Nanobody substitutions against the regulator CmtR

CmtR is a bacterial transcriptional regulator of the helix-turn-helix type. The site considered here spans its short beta strands and the neighbouring helices and loops, and the binder is a 113-residue nanobody (VHH).

Target sequence: MANQSIPLDRIFQALSDPTRRAVVERLTLGPASVSELARPFSMALPSFSQHLSVLEESGLVVSRKTGRVRTYALETETLAGAQDWLQLQRDKWTRRLDQLDNYLWQMKET

Starting nanobody: EVQLVESGGGVVQPGGSLRLSCVASRISDDIDAMAWYRQTPGNQRDWLATIRSNGREVYADSVKGRFTVSRDNAKNTVYLQMNSLRPEDTALYYCRDKFEGYWGQGTLVTVSS

Here is the predicted structure of the unmutated complex.
């Protein structure tokens, strides 16, 4: 994903909230309507819709209206971008730990 | 089922412009997000731009300032205006419905120098 502009701050902000994480988890099972997504929560629909707006702003979800029903689905490329960034940081950290281990091993020779 | 048909590709000189179209033959009342990609030989498809039904546009850094995405919701059509074209922009250009992940067959753009 080296040539993509990833809005990481918006992605991580969107995922910082437990309600929004639960919505994302539900959407891994497939698309769902607003009413279906809201069902496990005891909040009013306007409040829930604000959570969906934050997810849309981050690019994590997309929607489609068919008739009177709006259905949401995950936008998987946005998630992959965040995953790739995290993986890069882990790889950099692993390289630094390996370098430290080599240095400490060399010190034991003394 | 969604069918996506790209058009407007062709051969242009460096510095030239082209406007690509993508028509979605779809039964749904509303499609939220459509995106443009391109593919050069030997490489994976590169995301270029996304436009949502509310008009919000997002661009890859590689094309920001040169390419503009737009849409006509009444016609289920999205456009890619490409300006200041360079030989490196030579590629097969695709549109994609981000909801279902369907791809068009692509339209070839050749920038000859």
């Amino acid at each position: 994903m080296a040539n993509q502009s990833i809005p990481l701050d918006r992605i991580f902000q969107a995922l910082s909230d437990p309600t929004r994480r639960a919505v994302v988890e539900r959407l891994t099972l497939g698309p769902a309507s607003v009413s279906e997504l809201a069902r496990p929560f005891s909040m009013a629909l306007p409040s829930f819709s604000q959570h969906l707006s934050v997810l849309e702003e981050s690019g994590l979800v997309v929607s489609r209206k068919t008739g009177r029903v709006r259905t949401y689905a995950l936008e998987t490329e946005t998630l992959a971008g965040a995953q790739d960034w995290l993986q890069l940081q882990r790889d950099k950290w692993t390289r630094r730990l390996d370098q430290l281990d080599n240095y400490l091993w060399q010190m034991k020779e003394t | 089922e969604v069918q996506l048909v790209e058009s407007g590709g062709g051969v242009v000189q460096p510095g030239g412009s082209l406007r690509l179209s993508c028509v979605a033959s779809r039964i749904s009342d509303d499609i939220d997000a459509m995106a443009w990609y391109r593919q050069t030989p030997g490489n994976q498809r590169d995301w270029l731009a996304t436009i949502r039904s509310n008009g919000r546009e997002v661009y890859a850094d590689s094309v920001k300032g040169r390419f503009t995405v737009s849409r006509d919701n009444a016609k289920n059509t999205v456009y890619l205006q490409m300006n200041s074209l360079r030989p490196e922009d030579t590629a097969l250009y695709y549109c994609r419905d981000k909801f279902e992940g369907y791809w068009g067959q692509g339209t070839l753009v050749t920038v000859s120098s």

All structures and outcomes here come from computation, and none was measured in an experiment. Numbering is sequential along each chain, with no antibody scheme applied. Each mutant is made from the running best, initially the starting nanobody, and its substitutions carry forward only if it improves on that design. CmtR residues are marked as the target's, and all others belong to the nanobody.

Mutant 1. Ser28Arg replaces a small CDR1 residue that rests against target Arg64. The variant is predicted to bind less strongly than the running best. It cannot be placed reliably on the target, so its contacts are unknown, but repulsion between the two arginines is a plausible cause.

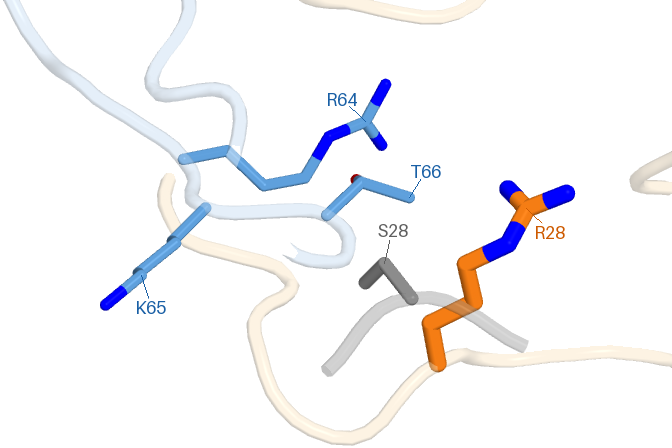
Ser28Arg beside target Arg64, Lys65 and Thr66, with the old side chain in gray, the new one in orange and target residues in blue. Dashes in these pictures mark polar contacts in a single prediction; some don't hold up in repeat predictions, and the text doesn't count them.

Mutant 2. Arg26Trp and Asp32Asn in CDR1 accompany Arg52Asn in CDR2. Arg26 lies near the like charge of target Arg64, Asp32 grazes target Ser63, and Arg52 hydrogen-bonds to the backbone of target Val61. With these substitutions in place, predicted binding falls. No dependable complex emerges, and the loss cannot be assigned to any one change.

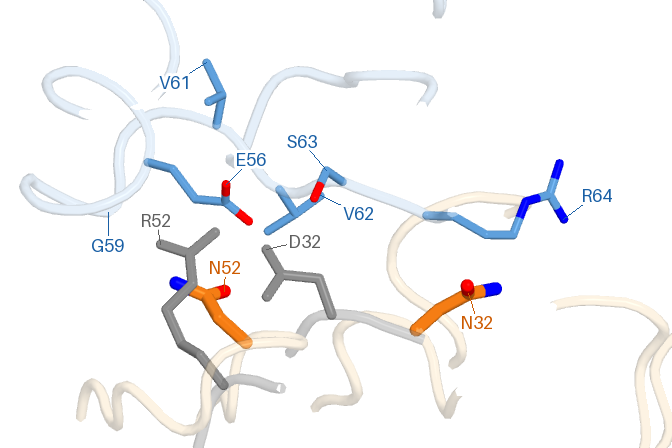
Arg52Asn and Asp32Asn with target Glu56, Val61, Ser63 and Arg64.

Mutant 3. Arg52Met and Asn54Arg move a positive charge along CDR2. Arg52 bonds to the backbone of target Val61, while Asn54 has no consistent partner. Once both are made, the binder is expected to grip the target far more tightly than the running best does. Met52 lightly touches target Ile6 and Gly59, and Arg54 forms a salt bridge with target Glu56, despite lying near target Arg70. The charge may be better placed at 54, methionine may better suit the partly nonpolar surroundings of 52, or both. The pair is carried forward.

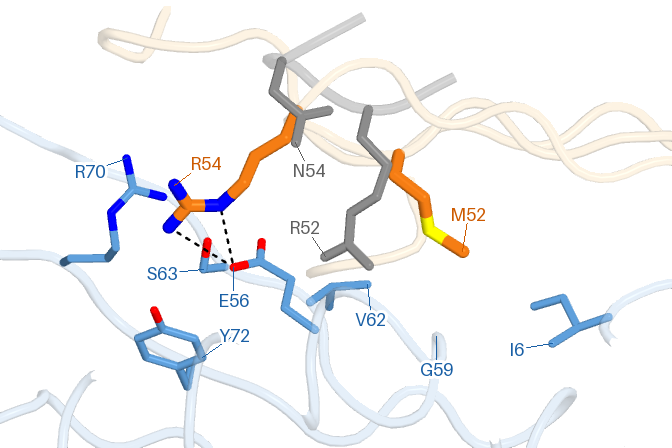
Arg52Met and Asn54Arg with target Ile6, Glu56, Gly59 and Arg70.

Mutant 4. Ser53Thr in CDR2 joins Arg96Tyr and Lys98Tyr in CDR3. Ser53 brushes target Glu56 and Ser63, Arg96 pairs with target Glu77, and Lys98 forms salt bridges with target Glu75 and Glu77. The computed effect on binding is strongly negative. The mutant's placement is uncertain, but removing both positive charges facing this acidic patch is a likely cost.

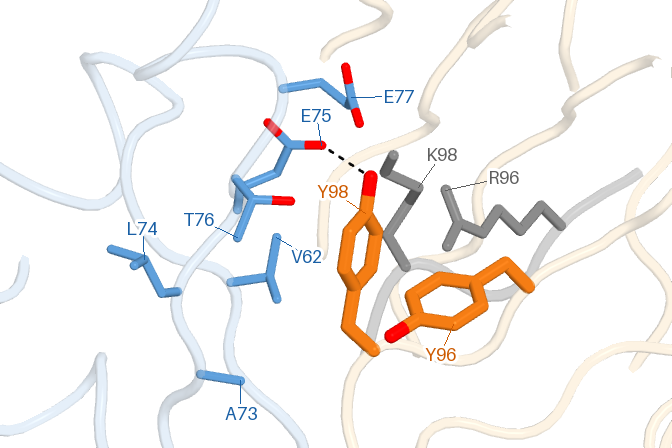
Lys98Tyr and Arg96Tyr with target Val62, Glu75 and Glu77.

Mutant 5. Asp30Glu, Arg56Asn and Phe99Trp alter one residue in each CDR. Asp30 just reaches target Lys65, and Arg56 bonds to the backbone of target Glu57 while sitting near target Arg10. Phe99 lies across the target's strands, on Val62 to Arg64 and Thr71 to Ala73. The predicted outcome is a gain in binding. The nanobody shifts, Glu30 forms a salt bridge with target Arg70, and Trp99 extends the strand contact to target Pro31. Asn56 only skims target Glu56 and Glu57, while Ser53 gains a hydrogen bond to target Ser63. The new charge pair, the larger ring or relief of repulsion at 56 could each contribute. All three substitutions are kept.

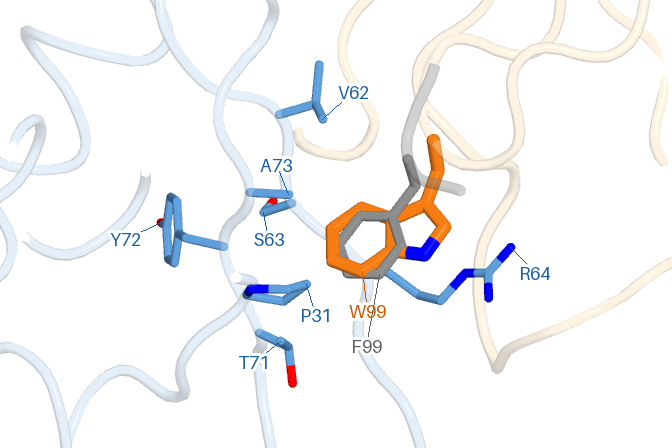
Phe99Trp with target Pro31, Val62 to Arg64 and Thr71 to Ala73.

Mutant 6. Asp32Leu and Arg96Tyr replace residues that form salt bridges with target Arg64 and Glu77, respectively. Against the target, the variant performs far worse than the running best in the prediction. There is no trustworthy structure to inspect, and the loss of either charge pair could be responsible.

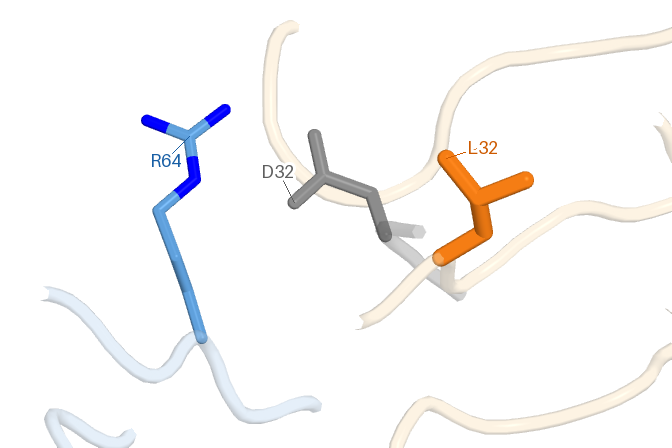
Asp32Leu beside target Arg64, with the variant laid onto the earlier design's pose.

Mutant 7. Arg96Tyr alone replaces the arginine paired with target Glu77. The variant is predicted to bind about as strongly as the running best. Tyr96 hydrogen-bonds to target Glu75 and leans on target Glu77, which may offset the bonds that Arg96, Tyr37 and Lys98 previously made to the latter. By comparison, Asp32Leu appears to be the damaging change in mutant 6, at least alongside Tyr96.

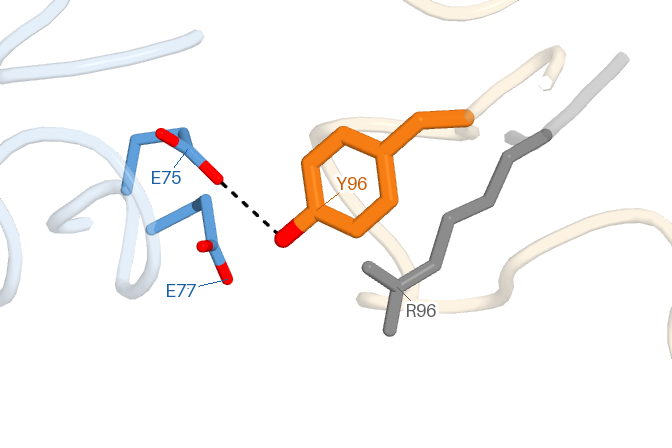
Arg96Tyr with target Glu75 and Glu77.

Mutant 8. Asn56Asp and Tyr59Arg both lie in CDR2, where Asn56 skims target Glu56 and Glu57 and Tyr59 makes no lasting contact. With the pair in place, modelled binding stays level. Asp56 sits against target Glu57, where added contact may balance charge repulsion, and Arg59 finds no regular partner either.

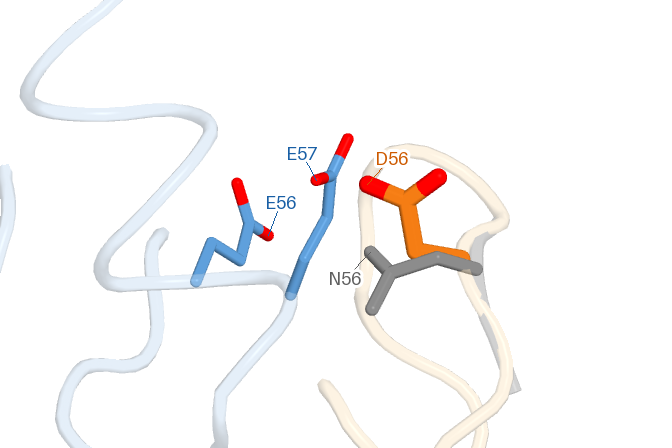
Asn56Asp with target Glu56 and Glu57.

Mutant 9. Ala33Ile, Ser53Leu and Trp99Glu all face the target's strands. Ala33 touches target Val62, Ser53 hydrogen-bonds to target Ser63 and Arg70, and Trp99 covers the strand surface. Once these changes are made, the binder is expected to hold the target far more loosely than the running best does. No clear binding arrangement is found. Crowding at 33, lost hydrogen bonds at 53 and a charge on the largely nonpolar contact at 99 are all possible causes.

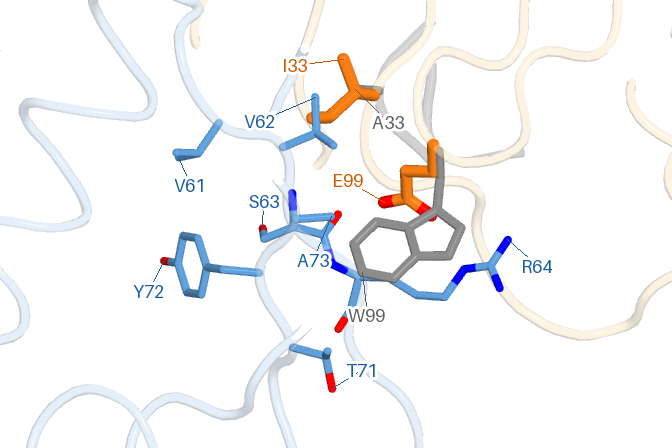
Trp99Glu and Ala33Ile, laid onto the earlier design's pose, with target Val61 to Arg64 and Thr71 to Ala73.

Mutant 10. Glu30Asp, Asn56Ile and Trp99Ile come together. Glu30 touches target Lys65 and pairs with target Arg70, Asn56 lightly meets target Glu56 and Glu57, and Trp99 spans the strands. The computed effect on binding is neutral. In a shifted pose, Asp30 loses the salt bridge, Ile56 contacts target Ala2 and Glu57, and Ile99 covers a smaller part of the strands. Target Arg64 trades its salt bridge with Asp32 for hydrogen bonds to the backbone of Asp32 and Ala33. Gains and losses may cancel, and an aliphatic residue seems acceptable at 99 in this combination.

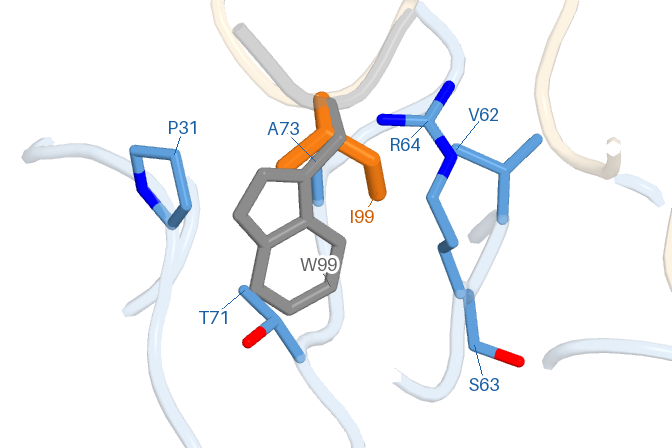
Trp99Ile with target Val62 to Arg64 and Thr71, the old binder laid onto the new pose.

Mutant 11. Ser28Ala and Trp99Gln change the serine beside target Arg64 and the ring lying over the strands. The predicted outcome is a large loss of binding. The new contacts cannot be established, but polar glutamine is probably a poor substitute for a hydrophobic side chain at 99. A contribution from Ala28 is not excluded.

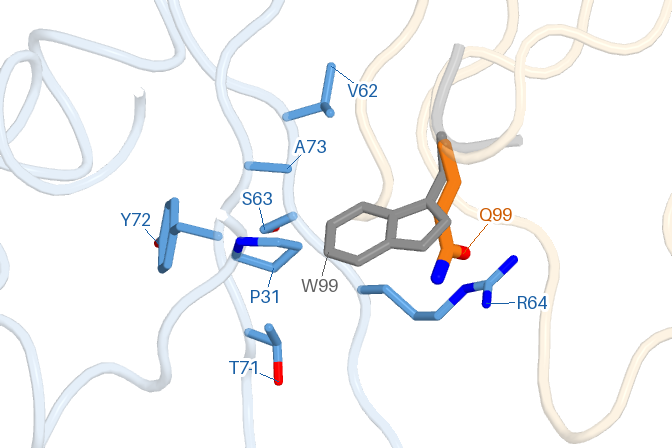
Trp99Gln, laid onto the earlier design's pose, with target Val62 to Arg64 and Thr71 to Ala73.

Mutant 12. Glu30Gln and Arg54His alter two neighbours of target Arg70. Glu30 forms a salt bridge with it, while Arg54 lies along it and hydrogen-bonds to target Tyr72. The modelled variant performs far worse against the target than the running best. The pose moves, Gln30 has no stable contact, and Ala33 leaves target Val62. His54 still touches target Arg70 and bonds to target Glu56. Losing either charge may be what unsettles the interface.

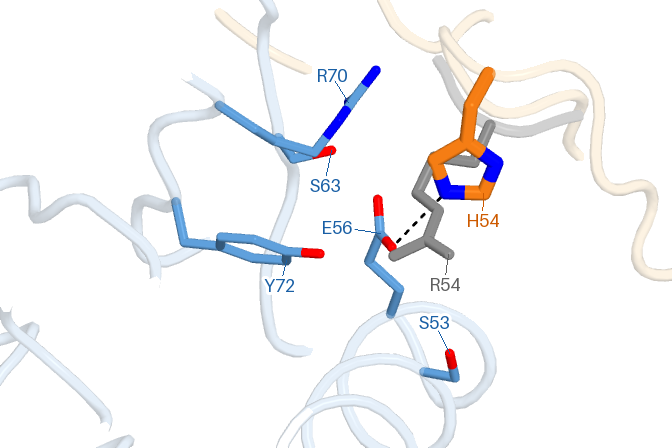
Arg54His with target Glu56, Ser63, Arg70 and Tyr72.

Mutant 13. Met52Leu and Val58Tyr lie in CDR2, where Met52 rests on target Glu56 and Val58 grazes target Pro7, Arg10 and Glu57. Predicted binding is about as strong as that of the running best. Leu52 keeps the contact with target Glu56, suggesting that a similar nonpolar side chain can serve. Tyr58 settles against target Glu57, but several CDR1 contacts lapse, perhaps cancelling any benefit.

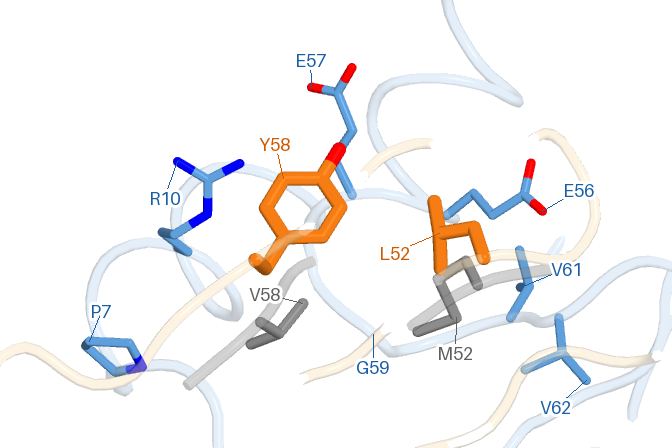
Met52Leu and Val58Tyr with target Pro7, Arg10, Glu56 and Glu57.

Mutant 14. Asp29Tyr is combined with Met52Arg and Tyr59Leu. Asp29 hydrogen-bonds to the target backbone at Lys65 and Gly67, Met52 touches target Glu56, and Tyr59 has no regular partner. With all three in place, computed binding falls sharply. Arg52 forms salt bridges with target Glu56 and Glu57, but Tyr29 gives up the backbone bonds to lie on target Arg64. Asp32 loses its pairing with that arginine and approaches the like charge of target Glu56. Disruption of CDR1 may outweigh the new salt bridges, though arginine at 52 could itself be unfavorable.

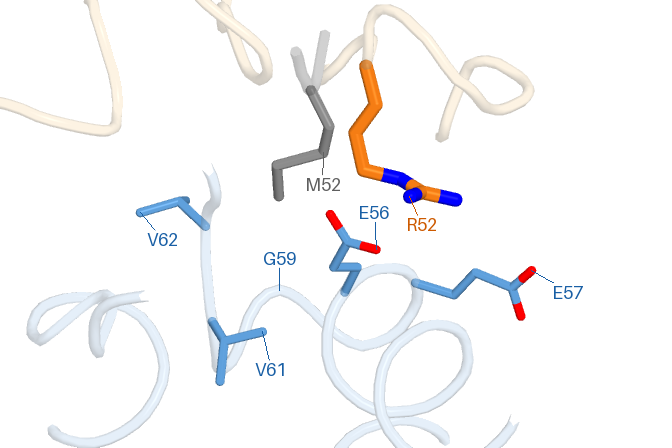
Met52Arg with target Glu56, Glu57, Gly59 and Val62.

Mutant 15. Ser28Gly and Asp29Glu change adjacent CDR1 residues, the first touching target Arg64 and the second bonding to the target backbone at Lys65 and Gly67. Once they are made, the binder is expected to grip about as tightly as the running best does. Both new residues only brush target Lys65, and Glu29 also grazes target Gly67, so the earlier contacts appear dispensable.

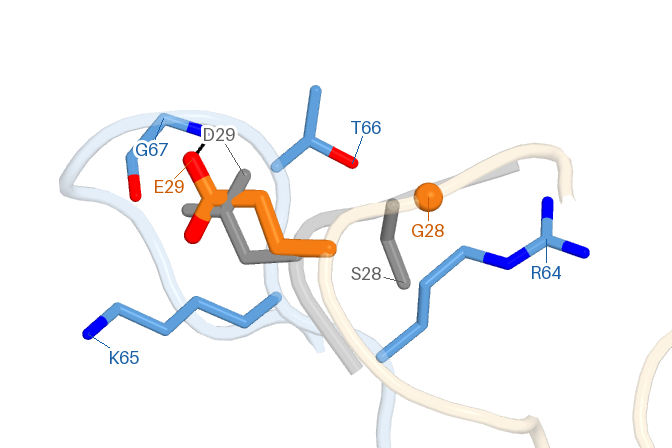
Asp29Glu and Ser28Gly with target Arg64 to Gly67.

Mutant 16. Val58Leu lengthens a CDR2 side chain that only just reaches target Pro7, Arg10 and Glu57. Its effect on predicted binding is positive. Leu58 sits against target Arg10 and Met52 gains contact with target Val62, although Ser28 and Asp29 lose contacts with target Arg64 and Gly67. The extra reach of leucine probably fills space that valine leaves open. The substitution is carried forward.

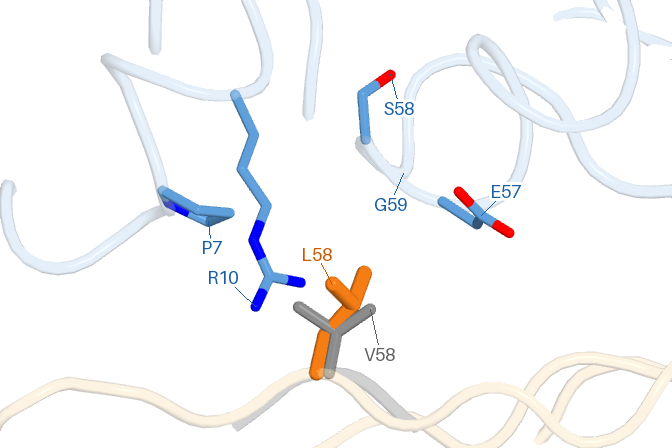
Val58Leu with target Pro7, Arg10 and Glu57.

Mutant 17. Trp99Phe restores the smaller CDR3 ring where tryptophan covers target Val62 to Arg64 and Thr71 to Ala73. Against the target, the variant is predicted to perform on par with the running best. Phe99 keeps these contacts except for target Tyr72, and Arg26 gains a hydrogen bond to target Thr66. Either ring seems adequate, which suggests that the gain in mutant 5 owes more to Asp30Glu or Arg56Asn.

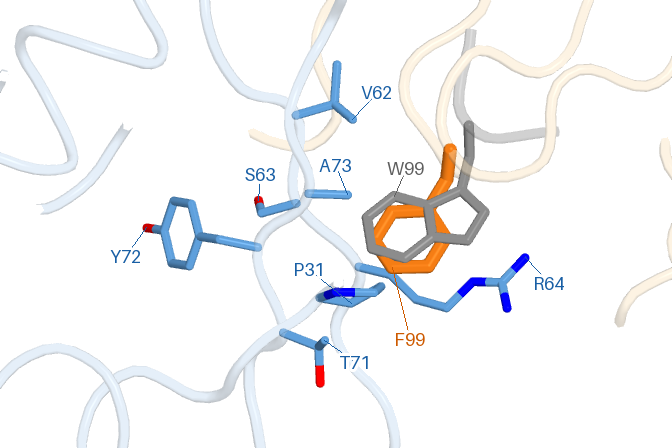
Trp99Phe with target Pro31, Val62 to Arg64 and Thr71 to Ala73.

The best design overall is mutant 16, which carries Asp30Glu, Arg52Met, Asn54Arg, Arg56Asn, Val58Leu and Phe99Trp. It is predicted to bind far better than the starting nanobody, and its interface is modelled with moderate confidence.

Final nanobody: EVQLVESGGGVVQPGGSLRLSCVASRISDEIDAMAWYRQTPGNQRDWLATIMSRGNELYADSVKGRFTVSRDNAKNTVYLQMNSLRPEDTALYYCRDKWEGYWGQGTLVTVSS

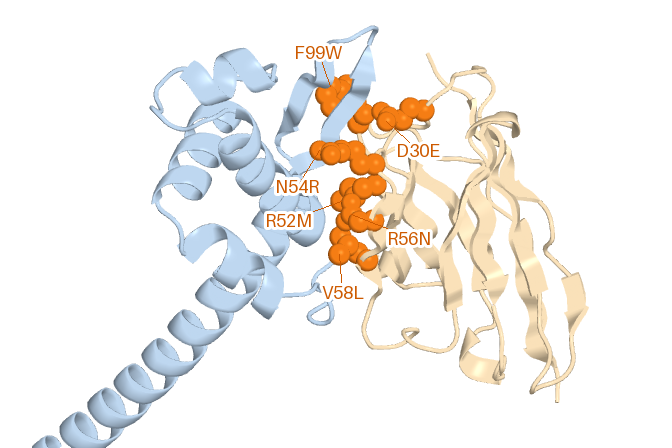
The whole final complex, with the target in pale blue, the binder in pale orange and side chains that differ from the start as orange spheres.

Against CmtR, the predictions favor a hydrophobic residue at nanobody position 99, lying across the target's strands. Tryptophan and phenylalanine both serve, as does isoleucine in one combination. Nearby, small Ala33 meets target Val62 and Ser53 hydrogen-bonds to target Ser63. Elsewhere in CDR2, the favored pattern is methionine or leucine at 52, arginine at 54 near target Glu56 and Tyr72, and leucine at 58 against target Arg10. Positions 56 and 59 accept varied side chains.

The predictions also favor complementary charges around this core: acidic residues at 30 and 32 facing target Arg70 and Arg64, and Lys98 facing target Glu75 and Glu77, with arginine or tyrosine at 96. They argue against arginine at 28 and leucine at 32. With less certainty, because the substitutions come in groups, they also disfavor glutamate or glutamine at 99, bulky residues at 29, 33 and 53, arginine at 52, removing the charges at 30 and 54 together, and losing both positive charges at 96 and 98.